A lone phenylalanine, the only aromatic residue in a largely helical patch rich in lysine and glutamate, marks the binding site on this bacterial DUF1330 domain-containing protein.

The target sequence is: MKAYIIGRAIVKDKDKSAQYMPLAKKANEKFGGKYLARGGKYITKEGQEFDRNVIIEFPSFEKAKAAYESEEYKKALSILDDGMERLLVIVEGTE

The starting binder, an antibody Fv, is: VH: QVQLQQSGTELKKPGASVKISCKATGYTITDHDMEWIKQRPGHGLEWIGEILVKYGVTNYNENFKGKATFTANTSSNTVYMQLSSLTSEDSAVYYCARAEFFGGFGYWGQGTLVTVSA VL: DIVMTQSQKFMSTSVGDRVSVTCKASQNIINELAWYQEKPGQSPKTLIYSASNRYSGVPDRFTGSASGTDFTLTITNVQSEDLAEYFCQQYIALPETFGGGTKLEIK

Binder residues are labelled HC (heavy chain) or LC (light chain), and unlabelled residues belong to the target. Numbering runs sequentially along each chain. All structures and changes in binding described here come from computation, not measurement.

Initially, HC Y55 lies against that phenylalanine, F31, and against A66, while LC I30 covers Q19, P22 and L23. HC D33 and HC E50 form salt bridges with K30, LC E96 with K26, and LC E32 with K75. Each mutant is built from, and compared with, the best design so far, called the incumbent.

## Mutant 1

LC Y91N, in CDR-L3, is predicted to leave binding essentially unchanged. Tyrosine and asparagine both make a backbone hydrogen bond to K26, a contact that needs no particular side chain. The starting design remains the incumbent.

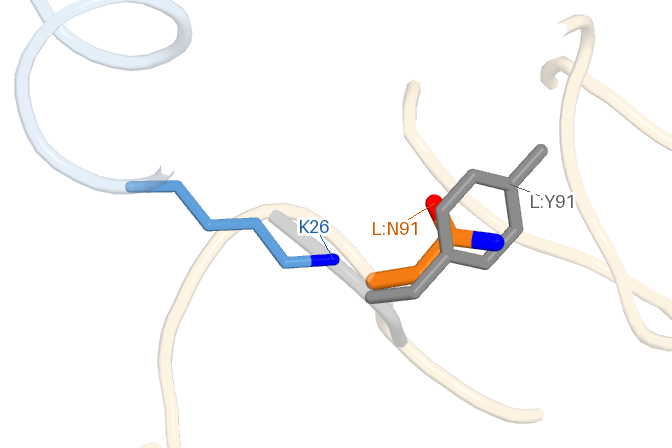
LC Y91N beside K26, with the old side chain in gray, the new one in orange and the target in blue. Here and below, any dashes link polar atoms that lie close in one sampled model; some don't hold up in repeat predictions, and the text doesn't count them.

## Mutant 2

Together, HC D33N, HC F102W and LC I92V are predicted to stabilize the complex. In CDR-H1, HC N33 gives up the salt bridge to K30 but turns a like-charge encounter with E72 into a hydrogen bond. In CDR-H3, where phenylalanine has no steady contact, HC W102 rests against K75 and makes a backbone hydrogen bond to it. The shorter LC V92 withdraws from L23 and only grazes P22 and K26.

Charge relief and new packing plausibly outweigh the losses, although no mutation can be credited individually. All three are carried forward.

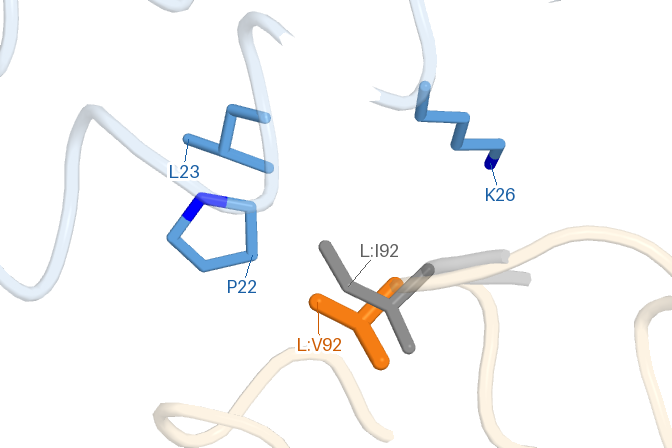
LC I92V near P22, L23 and K26.

## Mutant 3

LC P95T is predicted to strengthen binding. Neither residue at this CDR-L3 position touches the target steadily, and the contacts of HC Y55 with S70 and LC L94 with K26 disappear, so the interface does not explain the gain. Removing proline may let the loop settle differently. This mutant becomes the incumbent.

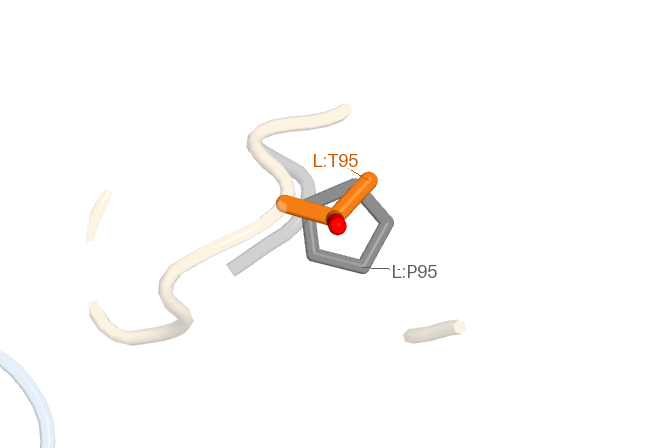
LC P95T, with no target residue near enough to draw.

## Mutant 4

Repeated on the new incumbent, LC Y91N is predicted to weaken binding and is not kept. The backbone hydrogen bond to K26 persists, but HC W102 loses its packing against K75. The tyrosine may support the tryptophan, which mutant 1 lacks. A mutation's effect can thus depend on its background.

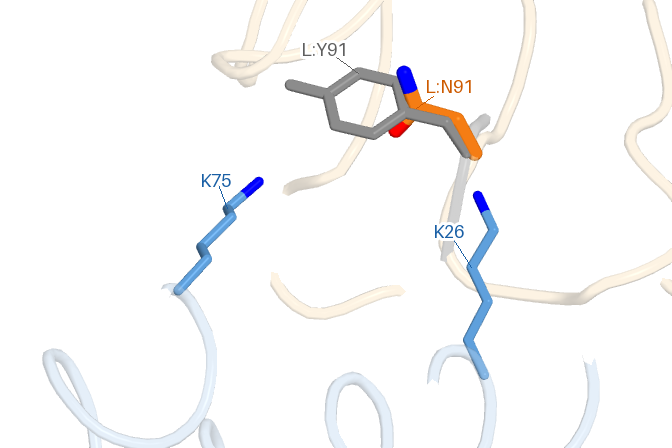
LC Y91N with K26 and K75.

## Mutant 5

The combination of HC N33H, HC Y55F and LC E32D is predicted to destabilize the complex severely. The original residues supply the hydrogen bond to E72, the packing against F31 and A66, and the salt bridge to K75, respectively. The mutant cannot be placed reliably on the target, so its contacts are unknown and the loss cannot be apportioned. The incumbent stands.

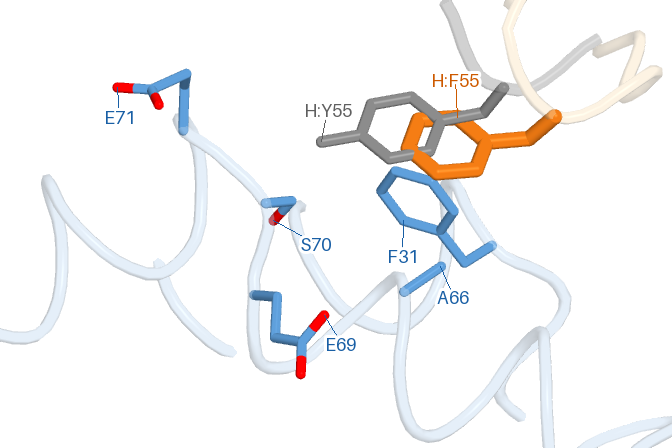
HC Y55F among F31, A66, E69, S70 and E71.

## Mutant 6

With HC Y55R, HC W102S and LC A93G, binding is predicted to weaken greatly. Aromatic rings are removed from beside F31 and K75, whereas the replaced LC A93 merely brushes K26. Lost packing is a reasonable explanation, but the mutant's position on the target is too uncertain to confirm it. The set is discarded.

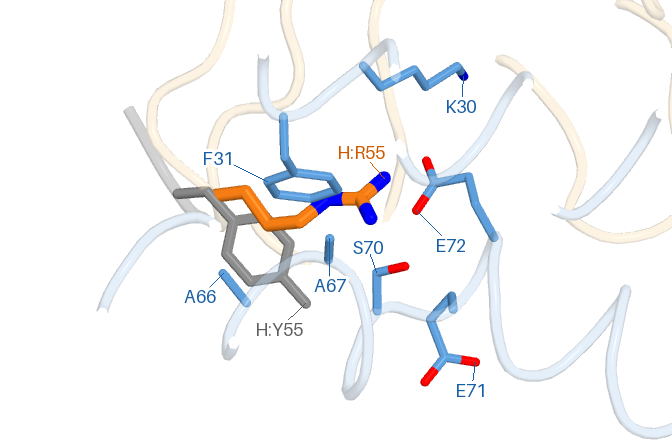
HC Y55R laid onto the earlier design's pose, near K30, F31, A66, S70 and E72.

## Mutant 7

HC F101V, LC A93G and LC L94F are jointly predicted to stabilize the complex. HC V101 preserves the packing against E71 and K75 and gains a backbone hydrogen bond to K75, while HC W102 loses its own. LC G93 turns a glancing contact with K26 into a backbone hydrogen bond, perhaps because glycine frees the loop. LC F94 lies against E29 instead of the leucine's partner, K30, and HC V57 trades F31 for K63.

A better backbone fit may contribute, though the mutations are not tested separately. All three enter the incumbent.

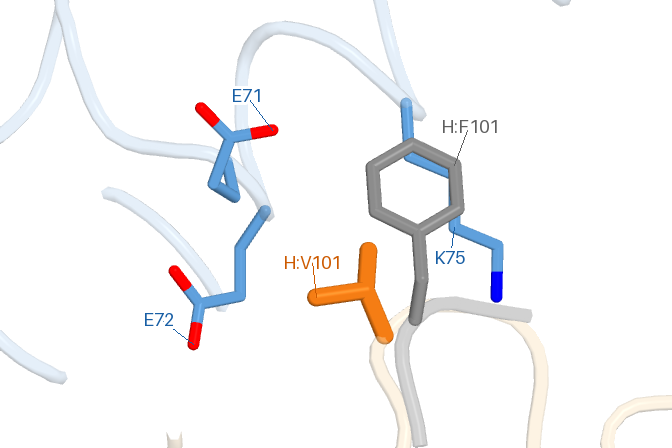
HC F101V beside E71, E72 and K75.

## Mutant 8

On its own, HC Y55L in CDR-H2 is predicted to weaken binding sharply. Leucine still reaches F31 and A66, but packing is lost between HC V57 and K63 and between HC V101 and K75. Hydrophobic contact alone seems insufficient here: tyrosine's particular shape and chemistry may help seat the heavy-chain loops. The tyrosine stays.

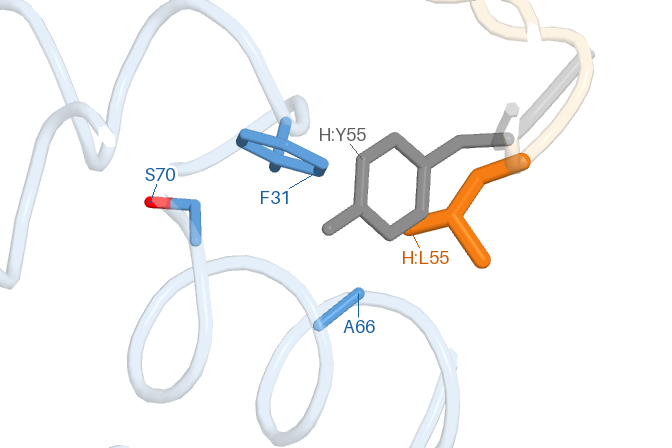
HC Y55L with F31, A66 and S70.

## Mutant 9

Combining HC V57L, HC N59R and HC W102Y is predicted to destabilize the complex substantially. HC L57 adds F31 to the existing contact with K63. However, HC R59 forfeits asparagine's hydrogen bond to the K30 backbone and brings positive charge close to K26 and K30. HC Y102 only skims K75, whereas tryptophan covers K75 and I79. Repulsion and reduced packing probably both contribute, and the incumbent is retained.

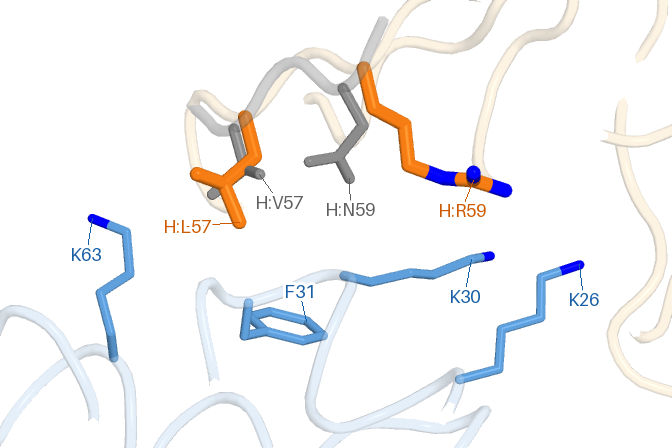
HC V57L and HC N59R near K26, K30, F31 and K63.

## Mutant 10

For HC W102D, LC I30G and LC V92I, the prediction is much weaker binding. HC D102 makes a backbone hydrogen bond to K75 but lacks tryptophan's packing against K75 and I79. In CDR-L1, glycine abandons Q19, P22 and L23. LC I92 regains P22 and L23, apparently too little to offset the removal of two large hydrophobic side chains. None of these mutations is kept.

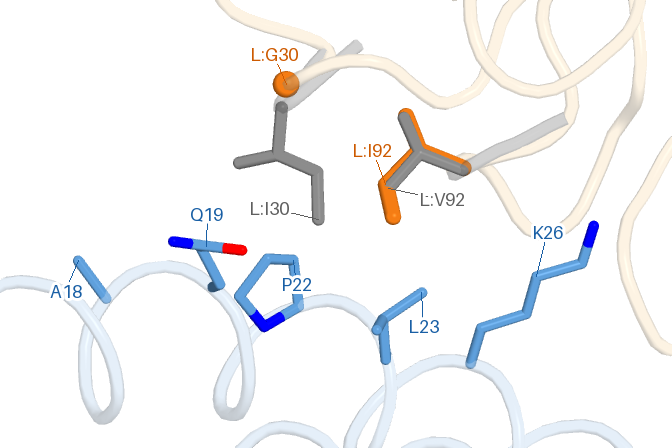
LC I30G and LC V92I with A18, Q19, P22, L23 and K26.

## Mutant 11

HC Y55M is predicted to destabilize the complex greatly. The binder shifts, placing methionine against K75 and I79 instead of F31 and A66. HC N59 also loses its packing with K30, and LC I30 with Q19. This again suggests that the tyrosine helps position the binder, and the incumbent is unchanged.

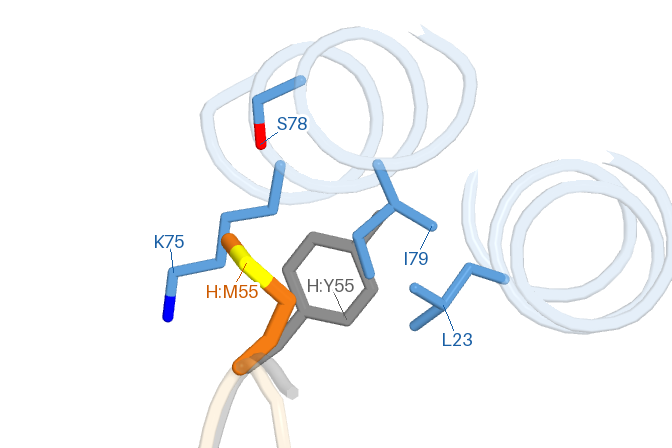
HC Y55M near L23, K75, S78 and I79, with the old binder laid onto the new pose.

## Mutant 12

Introducing HC Y55W, HC V101P and HC W102H is predicted to weaken binding severely. The binder moves again, and HC W55 leaves F31 and A66 for K75 and I79. HC P101 meets A18 instead of E71 and K75, while HC H102 finds no steady partner. A larger ring may not substitute for tyrosine, but the CDR-H3 mutations could equally drive the shift. The mutant is set aside.

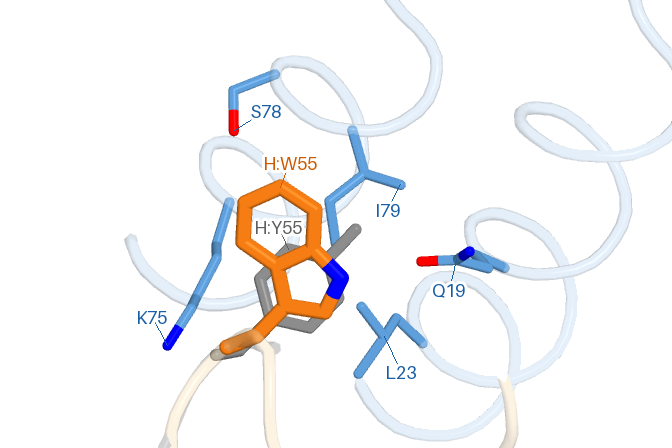
HC Y55W near Q19, L23, K75, S78 and I79, with the old binder laid onto the new pose.

## Mutant 13

HC V101F, LC Y91Q and LC V92I together are predicted to destabilize the complex, so the incumbent holds. HC F101 adds contact with K74, LC I92 recovers P22 and L23, and LC Q91 keeps the backbone hydrogen bond to K26. The backbone bond to K75 passes from HC position 101 to HC W102. These apparently richer contacts do not account for the loss.

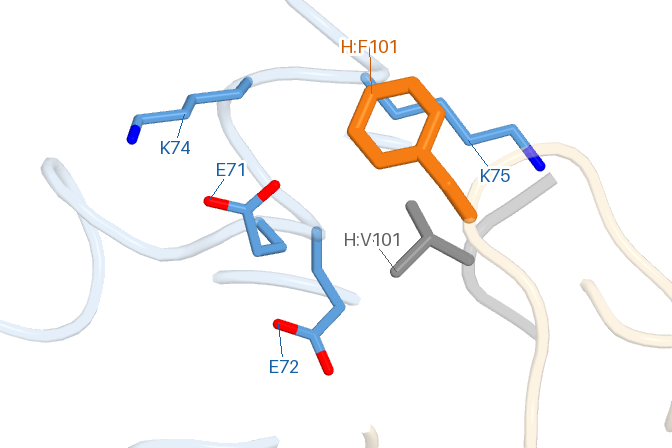
HC V101F with E71, E72, K74 and K75.

## Mutant 14

With LC I30P, binding is predicted to weaken. Isoleucine spans Q19, P22 and L23, but proline scarcely reaches P22. Closer contact between LC V92 and P22 seems unable to compensate, and the isoleucine is retained.

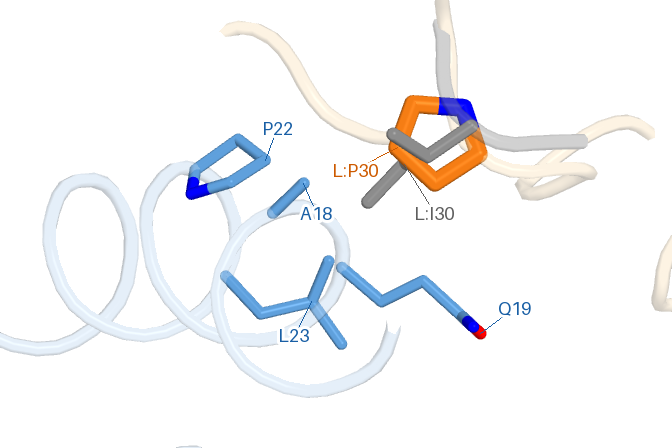
LC I30P beside A18, Q19, P22 and L23.

## Mutant 15

HC Y55F, LC E32F and LC Y91Q are predicted to destabilize the complex strongly. HC F55 maintains contact with F31 and A66, and LC Q91 its backbone hydrogen bond to K26. LC F32 still touches L23 but cannot form glutamate's salt bridge to K75, and LC I30 loses L23. The missing charge pair is a likely contributor, although either tyrosine replacement could also matter. The incumbent remains.

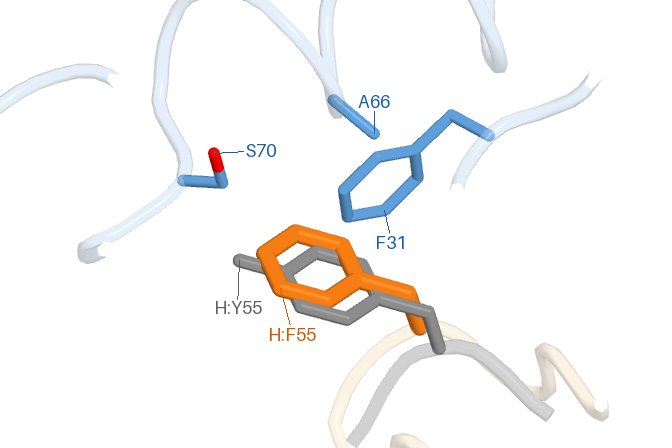
HC Y55F with F31, A66 and S70.

## What the target wants

The best design overall is mutant 7, which is predicted to bind far more strongly than the start. It carries HC D33N, HC F101V, HC F102W, LC I92V, LC A93G, LC L94F and LC P95T.

Its sequence is: VH: QVQLQQSGTELKKPGASVKISCKATGYTITDHNMEWIKQRPGHGLEWIGEILVKYGVTNYNENFKGKATFTANTSSNTVYMQLSSLTSEDSAVYYCARAEVWGGFGYWGQGTLVTVSA VL: DIVMTQSQKFMSTSVGDRVSVTCKASQNIINELAWYQEKPGQSPKTLIYSASNRYSGVPDRFTGSASGTDFTLTITNVQSEDLAEYFCQQYVGFTETFGGGTKLEIK

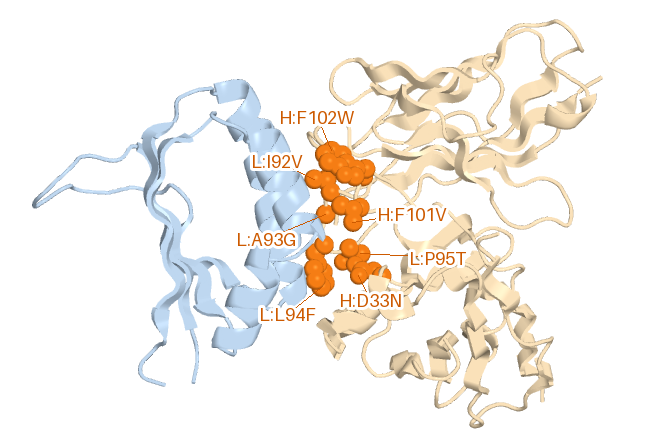
The final complex, with the target in pale blue, the binder in pale orange and side chains that differ from the start as orange spheres.

The predictions favor tyrosine at HC 55 against F31 and A66, tryptophan at HC 102 across K75 and I79, and isoleucine at LC 30 over Q19, P22 and L23. Single mutations support the choices at HC 55 and LC 30, whereas the case for tryptophan rests on combinations.

Around this packing, the favored design meets lysines with glutamates: HC E50 pairs with K30, LC E96 with K26, and LC E32 with K75. Neutral amides serve at HC 33, beside E72, and at HC 59, beside the K30 backbone. HC V101, LC Y91 and LC G93 add backbone hydrogen bonds, and LC F94 covers E29.

The predictions argue against replacing HC Y55, even with another hydrophobic residue, and against shrinking LC I30 or, in the later designs, LC Y91. More tentatively, they disfavor a smaller residue at HC 102, positive charge near K26 and K30, and loss of the salt bridge to K75.